Side-chain replacements in a minibinder against a polyhydroxyalkanoic acid system family protein

One phenylalanine on a helix of the target is surrounded by side chains from all three helices of the starting binder. The target is a polyhydroxyalkanoic acid system family protein from Bdellovibrionota, possibly a single domain of it, and the binder has 91 residues. All structures and binding outcomes described here are computer predictions, not measurements.

Target sequence: MATYKRSIPIPGKTSAEIYDRISKAISKFQENDSGKFGKFDITTDAASKSVKLESSHVTADLQCMDGEVQLAGKLSFLASAFKSKIDSGINDWVAKAFQS

Starting binder: MKKEEVIKEIQKAFDELQRKLSILFELAKEKGLNEDDVVAMFFAALIIIAKAMGADEEDNEEAQIKALKKIKKELKELIKEVEEEIKKVEN

Computed backbone of the complex, before any changes:
Amino acid sequence: MATYKRSIPIPGKTSAEIYDRISKAISKFQENDSGKFGKFDITTDAASKSVKLESSHVTADLQCMDGEVQLAGKLSFLASAFKSKIDSGINDWVAKAFQS
Amino acid sequence: MKKEEVIKEIQKAFDELQRKLSILFELAKEKGLNEDDVVAMFFAALIIIAKAMGADEEDNEEAQIKALKKIKKELKELIKEVEEEIKKVEN
Repeated sequence: MATYKRSIPIPGKTSAEIYDRISKAISKFQENDSGKFGKFDITTDAASKSVKLESSHVTADLQCMDGEVQLAGKLSFLASAFKSKIDSGINDWVAKAFQS
Repeated sequence: MKKEEVIKEIQKAFDELQRKLSILFELAKEKGLNEDDVVAMFFAALIIIAKAMGADEEDNEEAQIKALKKIKKELKELIKEVEEEIKKVEN
């Protein structure tokens, strides 16, 4: 199992602004999810500006900082097959969240 | 069907989903509607592809292929949902 880490710059935004947008996007996902993606635990912490996602196969941590968001997660052995898609998926999600 | 073929089909489906989500996002942005819903769909796509890595934990290749086919089905279902949303916004 390999560690996945990304730091994504979001210029001109404070940690609070980044957290507010990310938490809003995740809340909207939770509203729209009728359980079709299975059960997973999402924990948000406004004081630390962090989000944790946990399921049977995926763990990920997101830390909001001034001007950036840091992601850390654990990748399975199939990382080479899907890593580039995960990279592009994270890029798209963050980009769209801060273009809206 | 072989495992590598299912993996390639998943990769192709994910690329198609990203392309259609980008189309839907631009349409929603132009009309000032449902942008947060589209952002949520980008997150859903990310969750599905991340779940595909869980196939490594299956006991044998047949079970891994079955798990990957379920992921492909989830991607195809989301593509269909996005296509329906594009039609709604275009009207």

The binder's second helix runs along the site, from the target's Arg21, Lys24 and Lys28, past Phe29, Phe37 and Trp93, to that phenylalanine, Phe82. Its first helix lies alongside, meeting the target from Ala81 to Ser100. Each trial makes one replacement in the parent sequence, the best binder so far, and is compared with it.

1. With p.Leu21Trp, in the first helix, computed binding goes down. The leucine has no stable contact with the target, whereas the tryptophan reaches the target's Asp92, Trp93 and Lys96. However, the binder's Phe25 and Glu35 lose target Ser100, and its Val39 loses Lys96, suggesting that the large ring displaces useful neighbours. The parent sequence is unchanged.

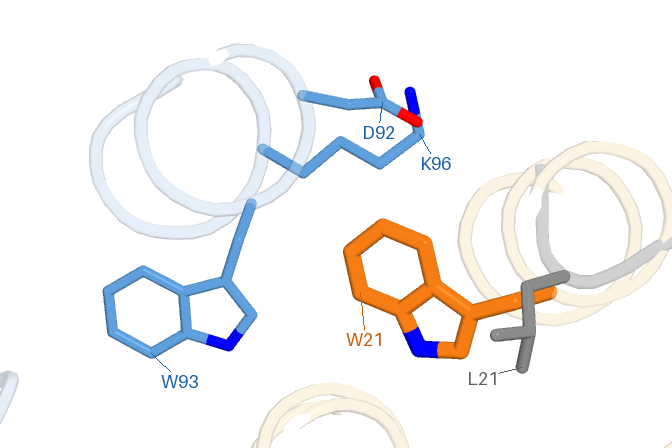
The p.Leu21Trp replacement, with the old side chain in gray, the new one in orange, and target Asp92, Trp93 and Lys96 in blue. The close-ups each come from a single predicted structure, whose polar contacts are dashed; the text follows the consensus of the predictions, so the two can differ.

2. The replacement p.Met53Phe, in the second helix, is expected to enhance affinity. Methionine lies against the target's Leu75 and forms a backbone hydrogen bond with Ser76. Phenylalanine loses that bond but touches Leu78 and Ile86 as well as Leu75, while the binder's Phe43 and Leu46 gain target Ile42 and Trp93, respectively. Better nonpolar packing across the helix may contribute. Phe53 enters the parent sequence.

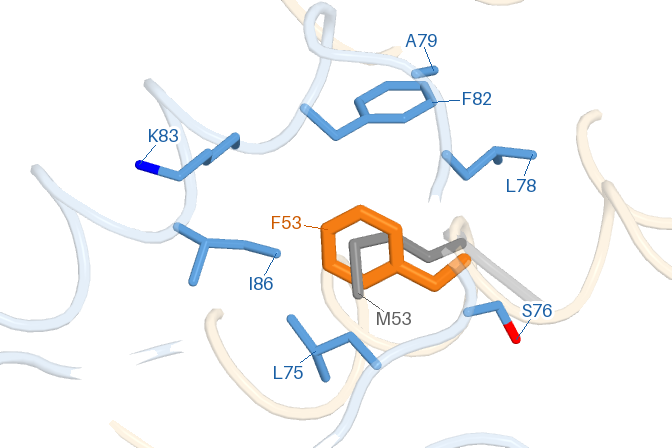
The p.Met53Phe replacement among target residues including Leu75, Ser76, Leu78 and Ile86.

3. With p.Ile49Leu, one turn earlier, the modelled interface improves. Isoleucine meets only the target's Phe82, but leucine also reaches Lys85 and Ile86. Branching farther from the backbone probably carries the same nonpolar volume closer to the target helix. Leu49 is carried forward.

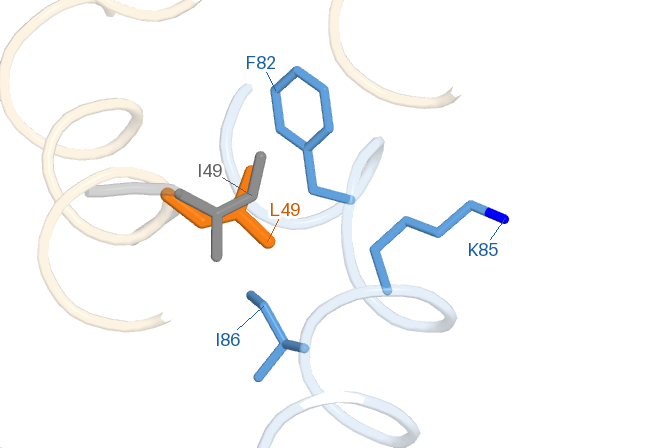
The p.Ile49Leu replacement beside target Phe82, Lys85 and Ile86.

4. The replacement p.Phe53Ala leaves computed binding about the same. In the current parent sequence, the ring rests against the target's His57, Val58, Leu75 and Ala79, while alanine only grazes Ser76 and Ala79. The contacts do not explain why this loss costs so little, and the result cautions against crediting the earlier gain over methionine to aromatic bulk alone. Phe53 stays.

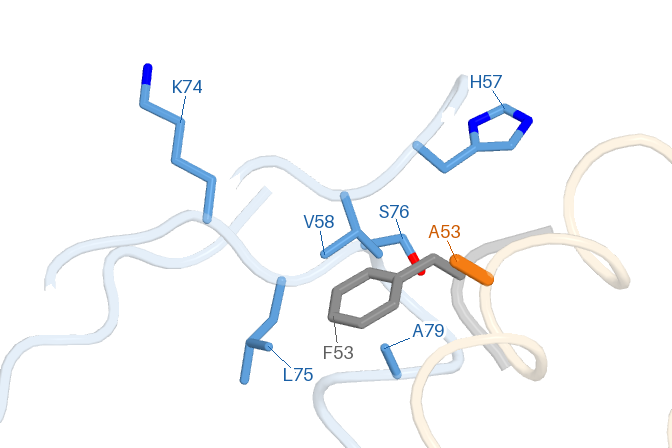
The p.Phe53Ala replacement near target His57, Val58, Leu75, Ser76 and Ala79.

5. The replacement p.Ile47Phe, midway along the second helix, is expected to reduce affinity. Isoleucine sits among the target's Phe29, Phe37 and Phe40, and phenylalanine keeps these partners and adds Leu53. Farther along, the binder's Asp56 loses its hydrogen bond to the backbone of target Leu78. A rigid ring may fit this aromatic cluster awkwardly, and it is not retained.

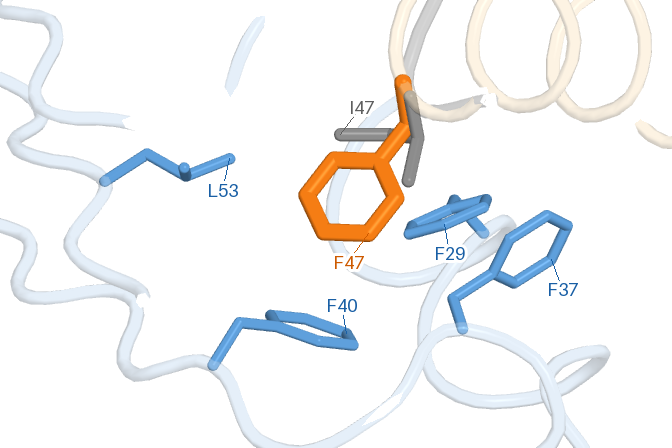
The p.Ile47Phe replacement among target Phe29, Phe37, Phe40 and Leu53.

6. With p.Ile7Val, early in the first helix, the modelled interface deteriorates. Both side chains touch the target's Phe82, so the contacts alone do not account for the difference. Valine is smaller by one carbon and may cover the ring less closely. The parent sequence keeps Ile7.

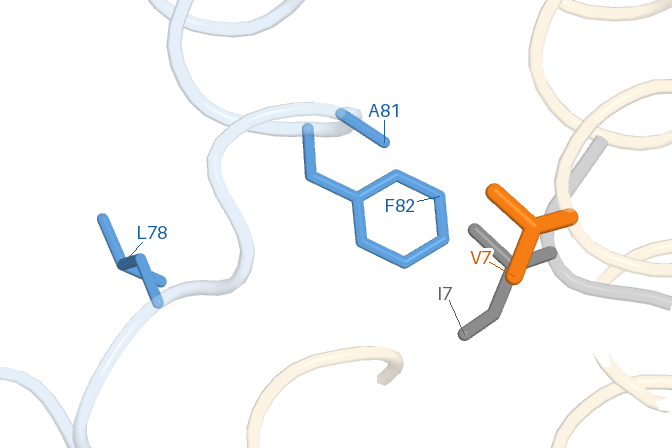
The p.Ile7Val replacement near target Leu78, Ala81 and Phe82.

7. With p.Asp56Trp, late in the second helix, computed binding goes down sharply. The aspartate forms hydrogen bonds with the target's Ser76 and the backbone of Phe77 and Leu78, where a loop leads into a helix. A small, negatively charged group suits the exposed backbone amides of a helix start. Tryptophan touches Leu78 and Phe82 but makes none of these bonds, which probably explains much of the loss. Asp56 remains.

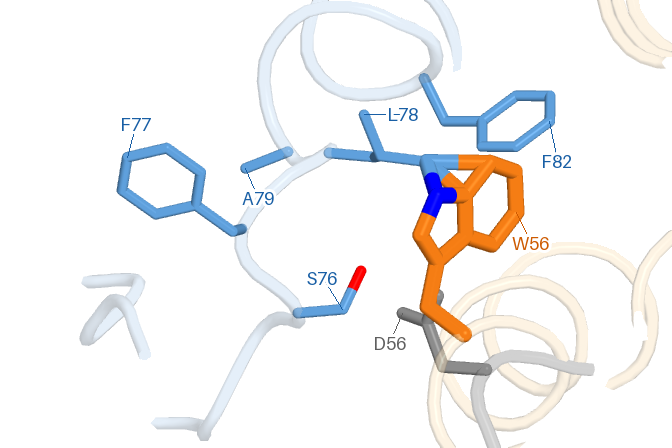
The p.Asp56Trp replacement beside target Ser76, Phe77, Leu78 and Phe82.

8. The replacement p.Ile47Leu, in the second helix, is expected to enhance affinity. Leucine keeps the target's Phe29, Phe37 and Phe40 and adds Leu53, although the binder's Gln18 loses its hydrogen bonds to target Ser88. Phenylalanine reaches the same partners from this position and fares worse than isoleucine, so the likely advantage is the fit of leucine's smaller, more adaptable side chain. Leu47 joins the parent sequence.

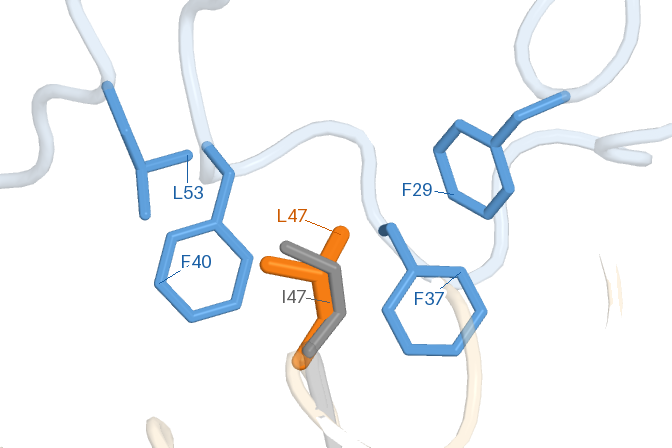
The p.Ile47Leu replacement among target Phe29, Phe37, Phe40 and Leu53.

9. With p.Leu46Ala, at the adjacent position, the modelled interface deteriorates markedly. Leucine lies against the target's Gly89, Ile90 and Trp93, whereas alanine makes only marginal contact with Gly89. Glycine has no side chain and leaves a hollow on the target helix, which leucine presumably fills and alanine cannot. Leu46 is kept.

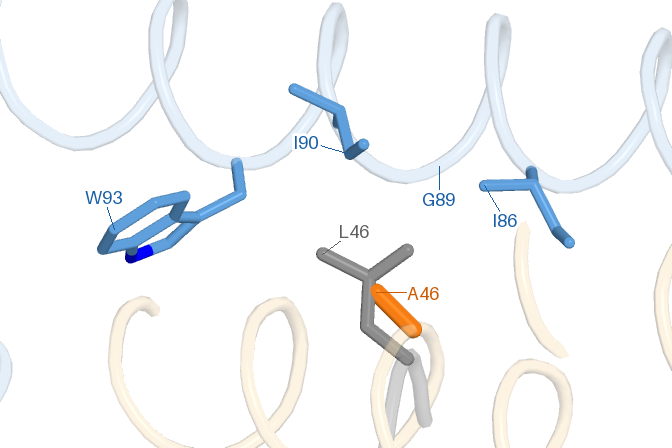
The p.Leu46Ala replacement facing target Ile86, Gly89, Ile90 and Trp93.

10. The replacement p.Ile48Arg, also in the second helix, is expected to reduce affinity greatly. Arginine preserves the isoleucine's contact with target Phe37 and adds a hydrogen bond to the backbone of Lys36. Meanwhile, the binder's Leu47, Ala50 and Lys51 lose target Leu53, Phe40 and Phe37, respectively. A long, charged side chain seems to unsettle the packing around this loop by more than the new bond repays. Ile48 stays.

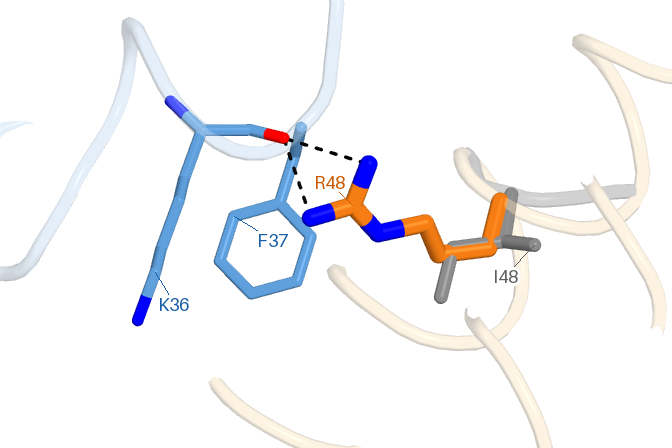
The p.Ile48Arg replacement next to target Lys36 and Phe37.

11. With p.Lys51Pro, one turn farther on, computed binding goes down steeply. Lysine, whose stem is nonpolar, lies along the target's Phe37 and Phe40, but proline leaves both and just brushes His57. Proline also lacks the amide hydrogen that a helix needs, and contact changes as far away as the binder's Ile7, Phe14 and Gln18 suggest a wider distortion. It is not adopted.

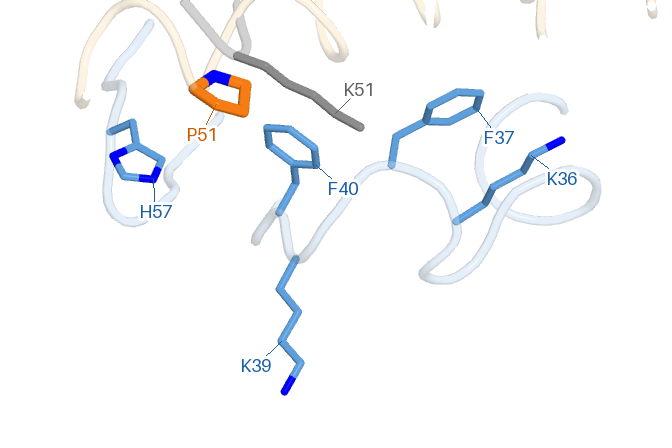
The p.Lys51Pro replacement near target Phe37, Phe40 and His57.

12. The replacement p.Asp36Phe, near the start of the second helix, is expected to reduce affinity severely. The aspartate forms salt bridges with the target's Arg21 and Lys24 and touches Lys28. With phenylalanine, the binder cannot be placed reliably on the target, so new contacts cannot be described. Losing a negative charge opposite this basic patch is a plausible cause. The parent sequence retains Asp36.

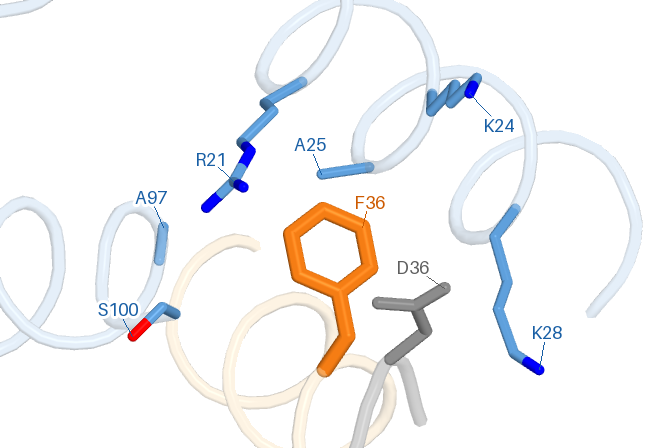
The p.Asp36Phe replacement with target residues including Arg21, Lys24 and Lys28.

13. With p.Asp56Gly, the modelled interface deteriorates substantially. In the current parent sequence, the aspartate touches the target's Ser76, Phe77 and Leu78 and is hydrogen bonded to the Phe77 backbone. Glycine scarcely meets Ser76 and Leu78, and may also loosen the binder's helix. Since both the largest and the smallest side chain do badly here, the aspartate's polar bonding is probably what matters. Asp56 is preserved.

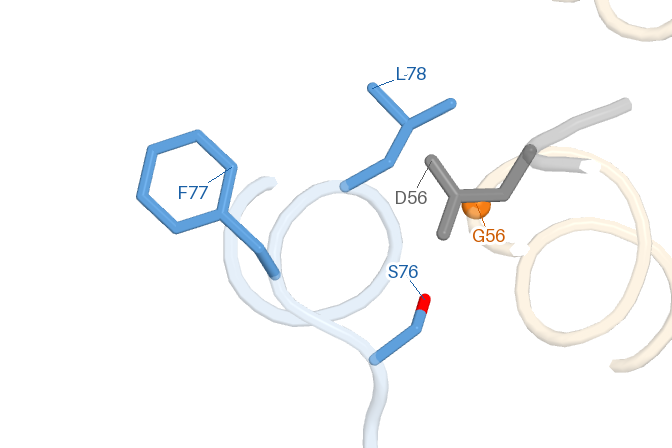
The p.Asp56Gly replacement beside target Ser76, Phe77 and Leu78.

14. With p.Ile7Phe, in the first helix, computed binding goes down by a large margin. Isoleucine now touches the target's Ala81 and Phe82, and phenylalanine adds Leu78. Distant contacts shift too, as the binder's Phe25 and Glu35 lose target Ser100 and its Phe43 loses Ile42. Taken with the valine result, this suggests a space closely matched to isoleucine, which is retained.

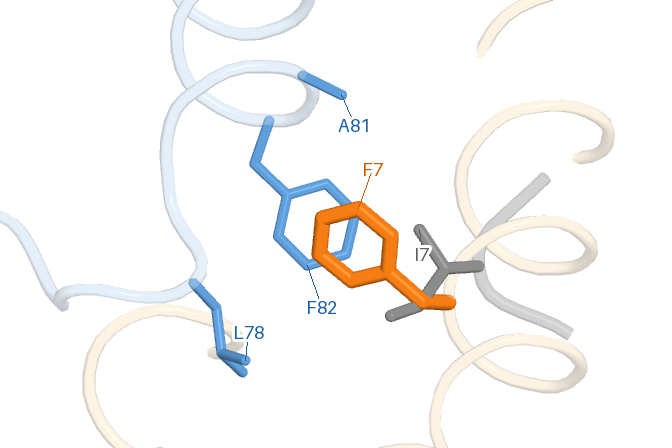
The p.Ile7Phe replacement against target Leu78, Ala81 and Phe82.

15. The replacement p.Leu49Ile, which restores a starting residue in the second helix, is expected to reduce affinity. Isoleucine keeps the target's Phe82 but gives up leucine's contacts with Lys85 and Ile86. This mirrors the third trial and supports the inference that leucine's reach is useful here. Leu49 stays.

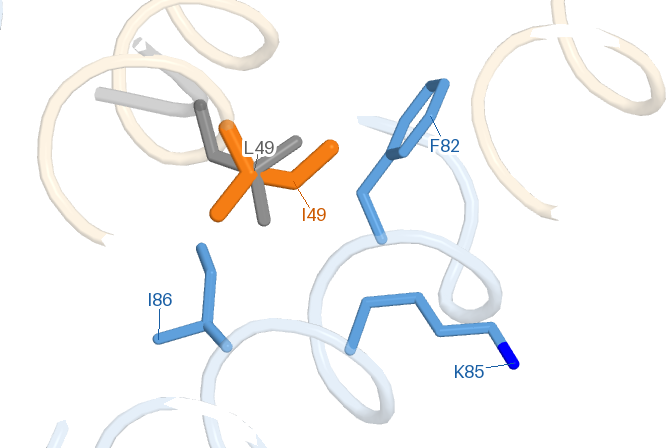
The p.Leu49Ile replacement beside target Phe82, Lys85 and Ile86.

16. With p.Lys51Arg, in the second helix, the modelled interface deteriorates. Lysine touches the target's Phe37 and Phe40, but arginine keeps only Phe40, and the binder's Leu47 also loses Phe37. The charge is unchanged, so the broader end group may simply fit less well. Arginine and proline both give up Phe37, which suggests that this contact contributes. Lys51 is kept.

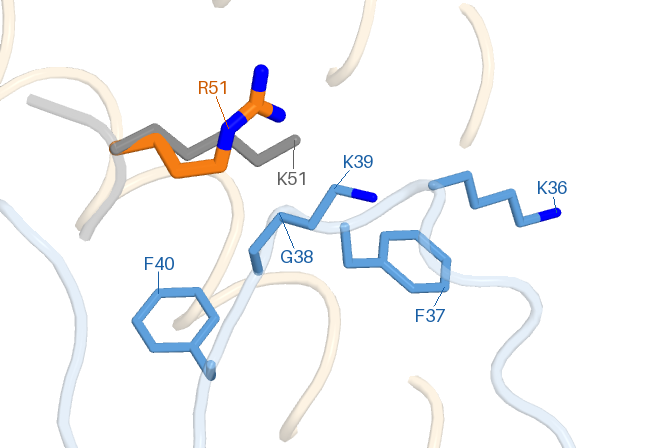
The p.Lys51Arg replacement near target Lys36, Phe37 and Phe40.

The best design overall is p.Ile47Leu/p.Ile49Leu/p.Met53Phe, with all three replacements in the second helix. Its interface is modelled with confidence, and its predicted binding is much better than that of the starting binder.

Final binder: MKKEEVIKEIQKAFDELQRKLSILFELAKEKGLNEDDVVAMFFAALLILAKAFGADEEDNEEAQIKALKKIKKELKELIKEVEEEIKKVEN

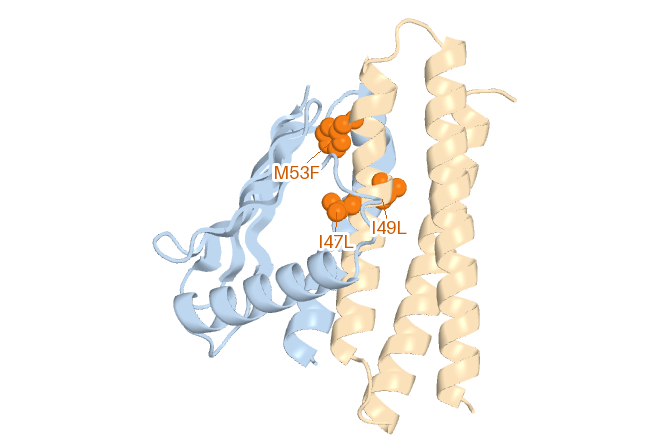
The whole final complex, with the target in pale blue, the binder in pale orange, and the side chains that differ from the start as orange spheres.

Against this target, the predictions favor a helix with a closely fitted nonpolar middle and an acidic anchor near each end. In the middle, they favor binder Leu46 over the target's Gly89, Ile90 and Trp93, Leu47 in its Phe29, Phe37 and Phe40 cluster, and Leu49 against its Phe82, Lys85 and Ile86. Binder Ile48 and Lys51 suit the target's Phe37 loop, and Ile7 helps to enclose its Phe82. Binder position 53 is more tolerant, with phenylalanine preferred to methionine but alanine doing about as well as phenylalanine. The anchors are binder Asp36, opposite target Arg21 and Lys24, and binder Asp56, at the backbone of target Phe77.

The predictions argue against removing either aspartate, shrinking binder positions 7 or 46, placing large rings at 7, 21 or 47, putting arginine at 48 or 51, and introducing proline at 51. Several of these replacements reach additional target residues and still lower computed binding, so the predictions favor side chains that fit their place without disturbing the rest of the interface.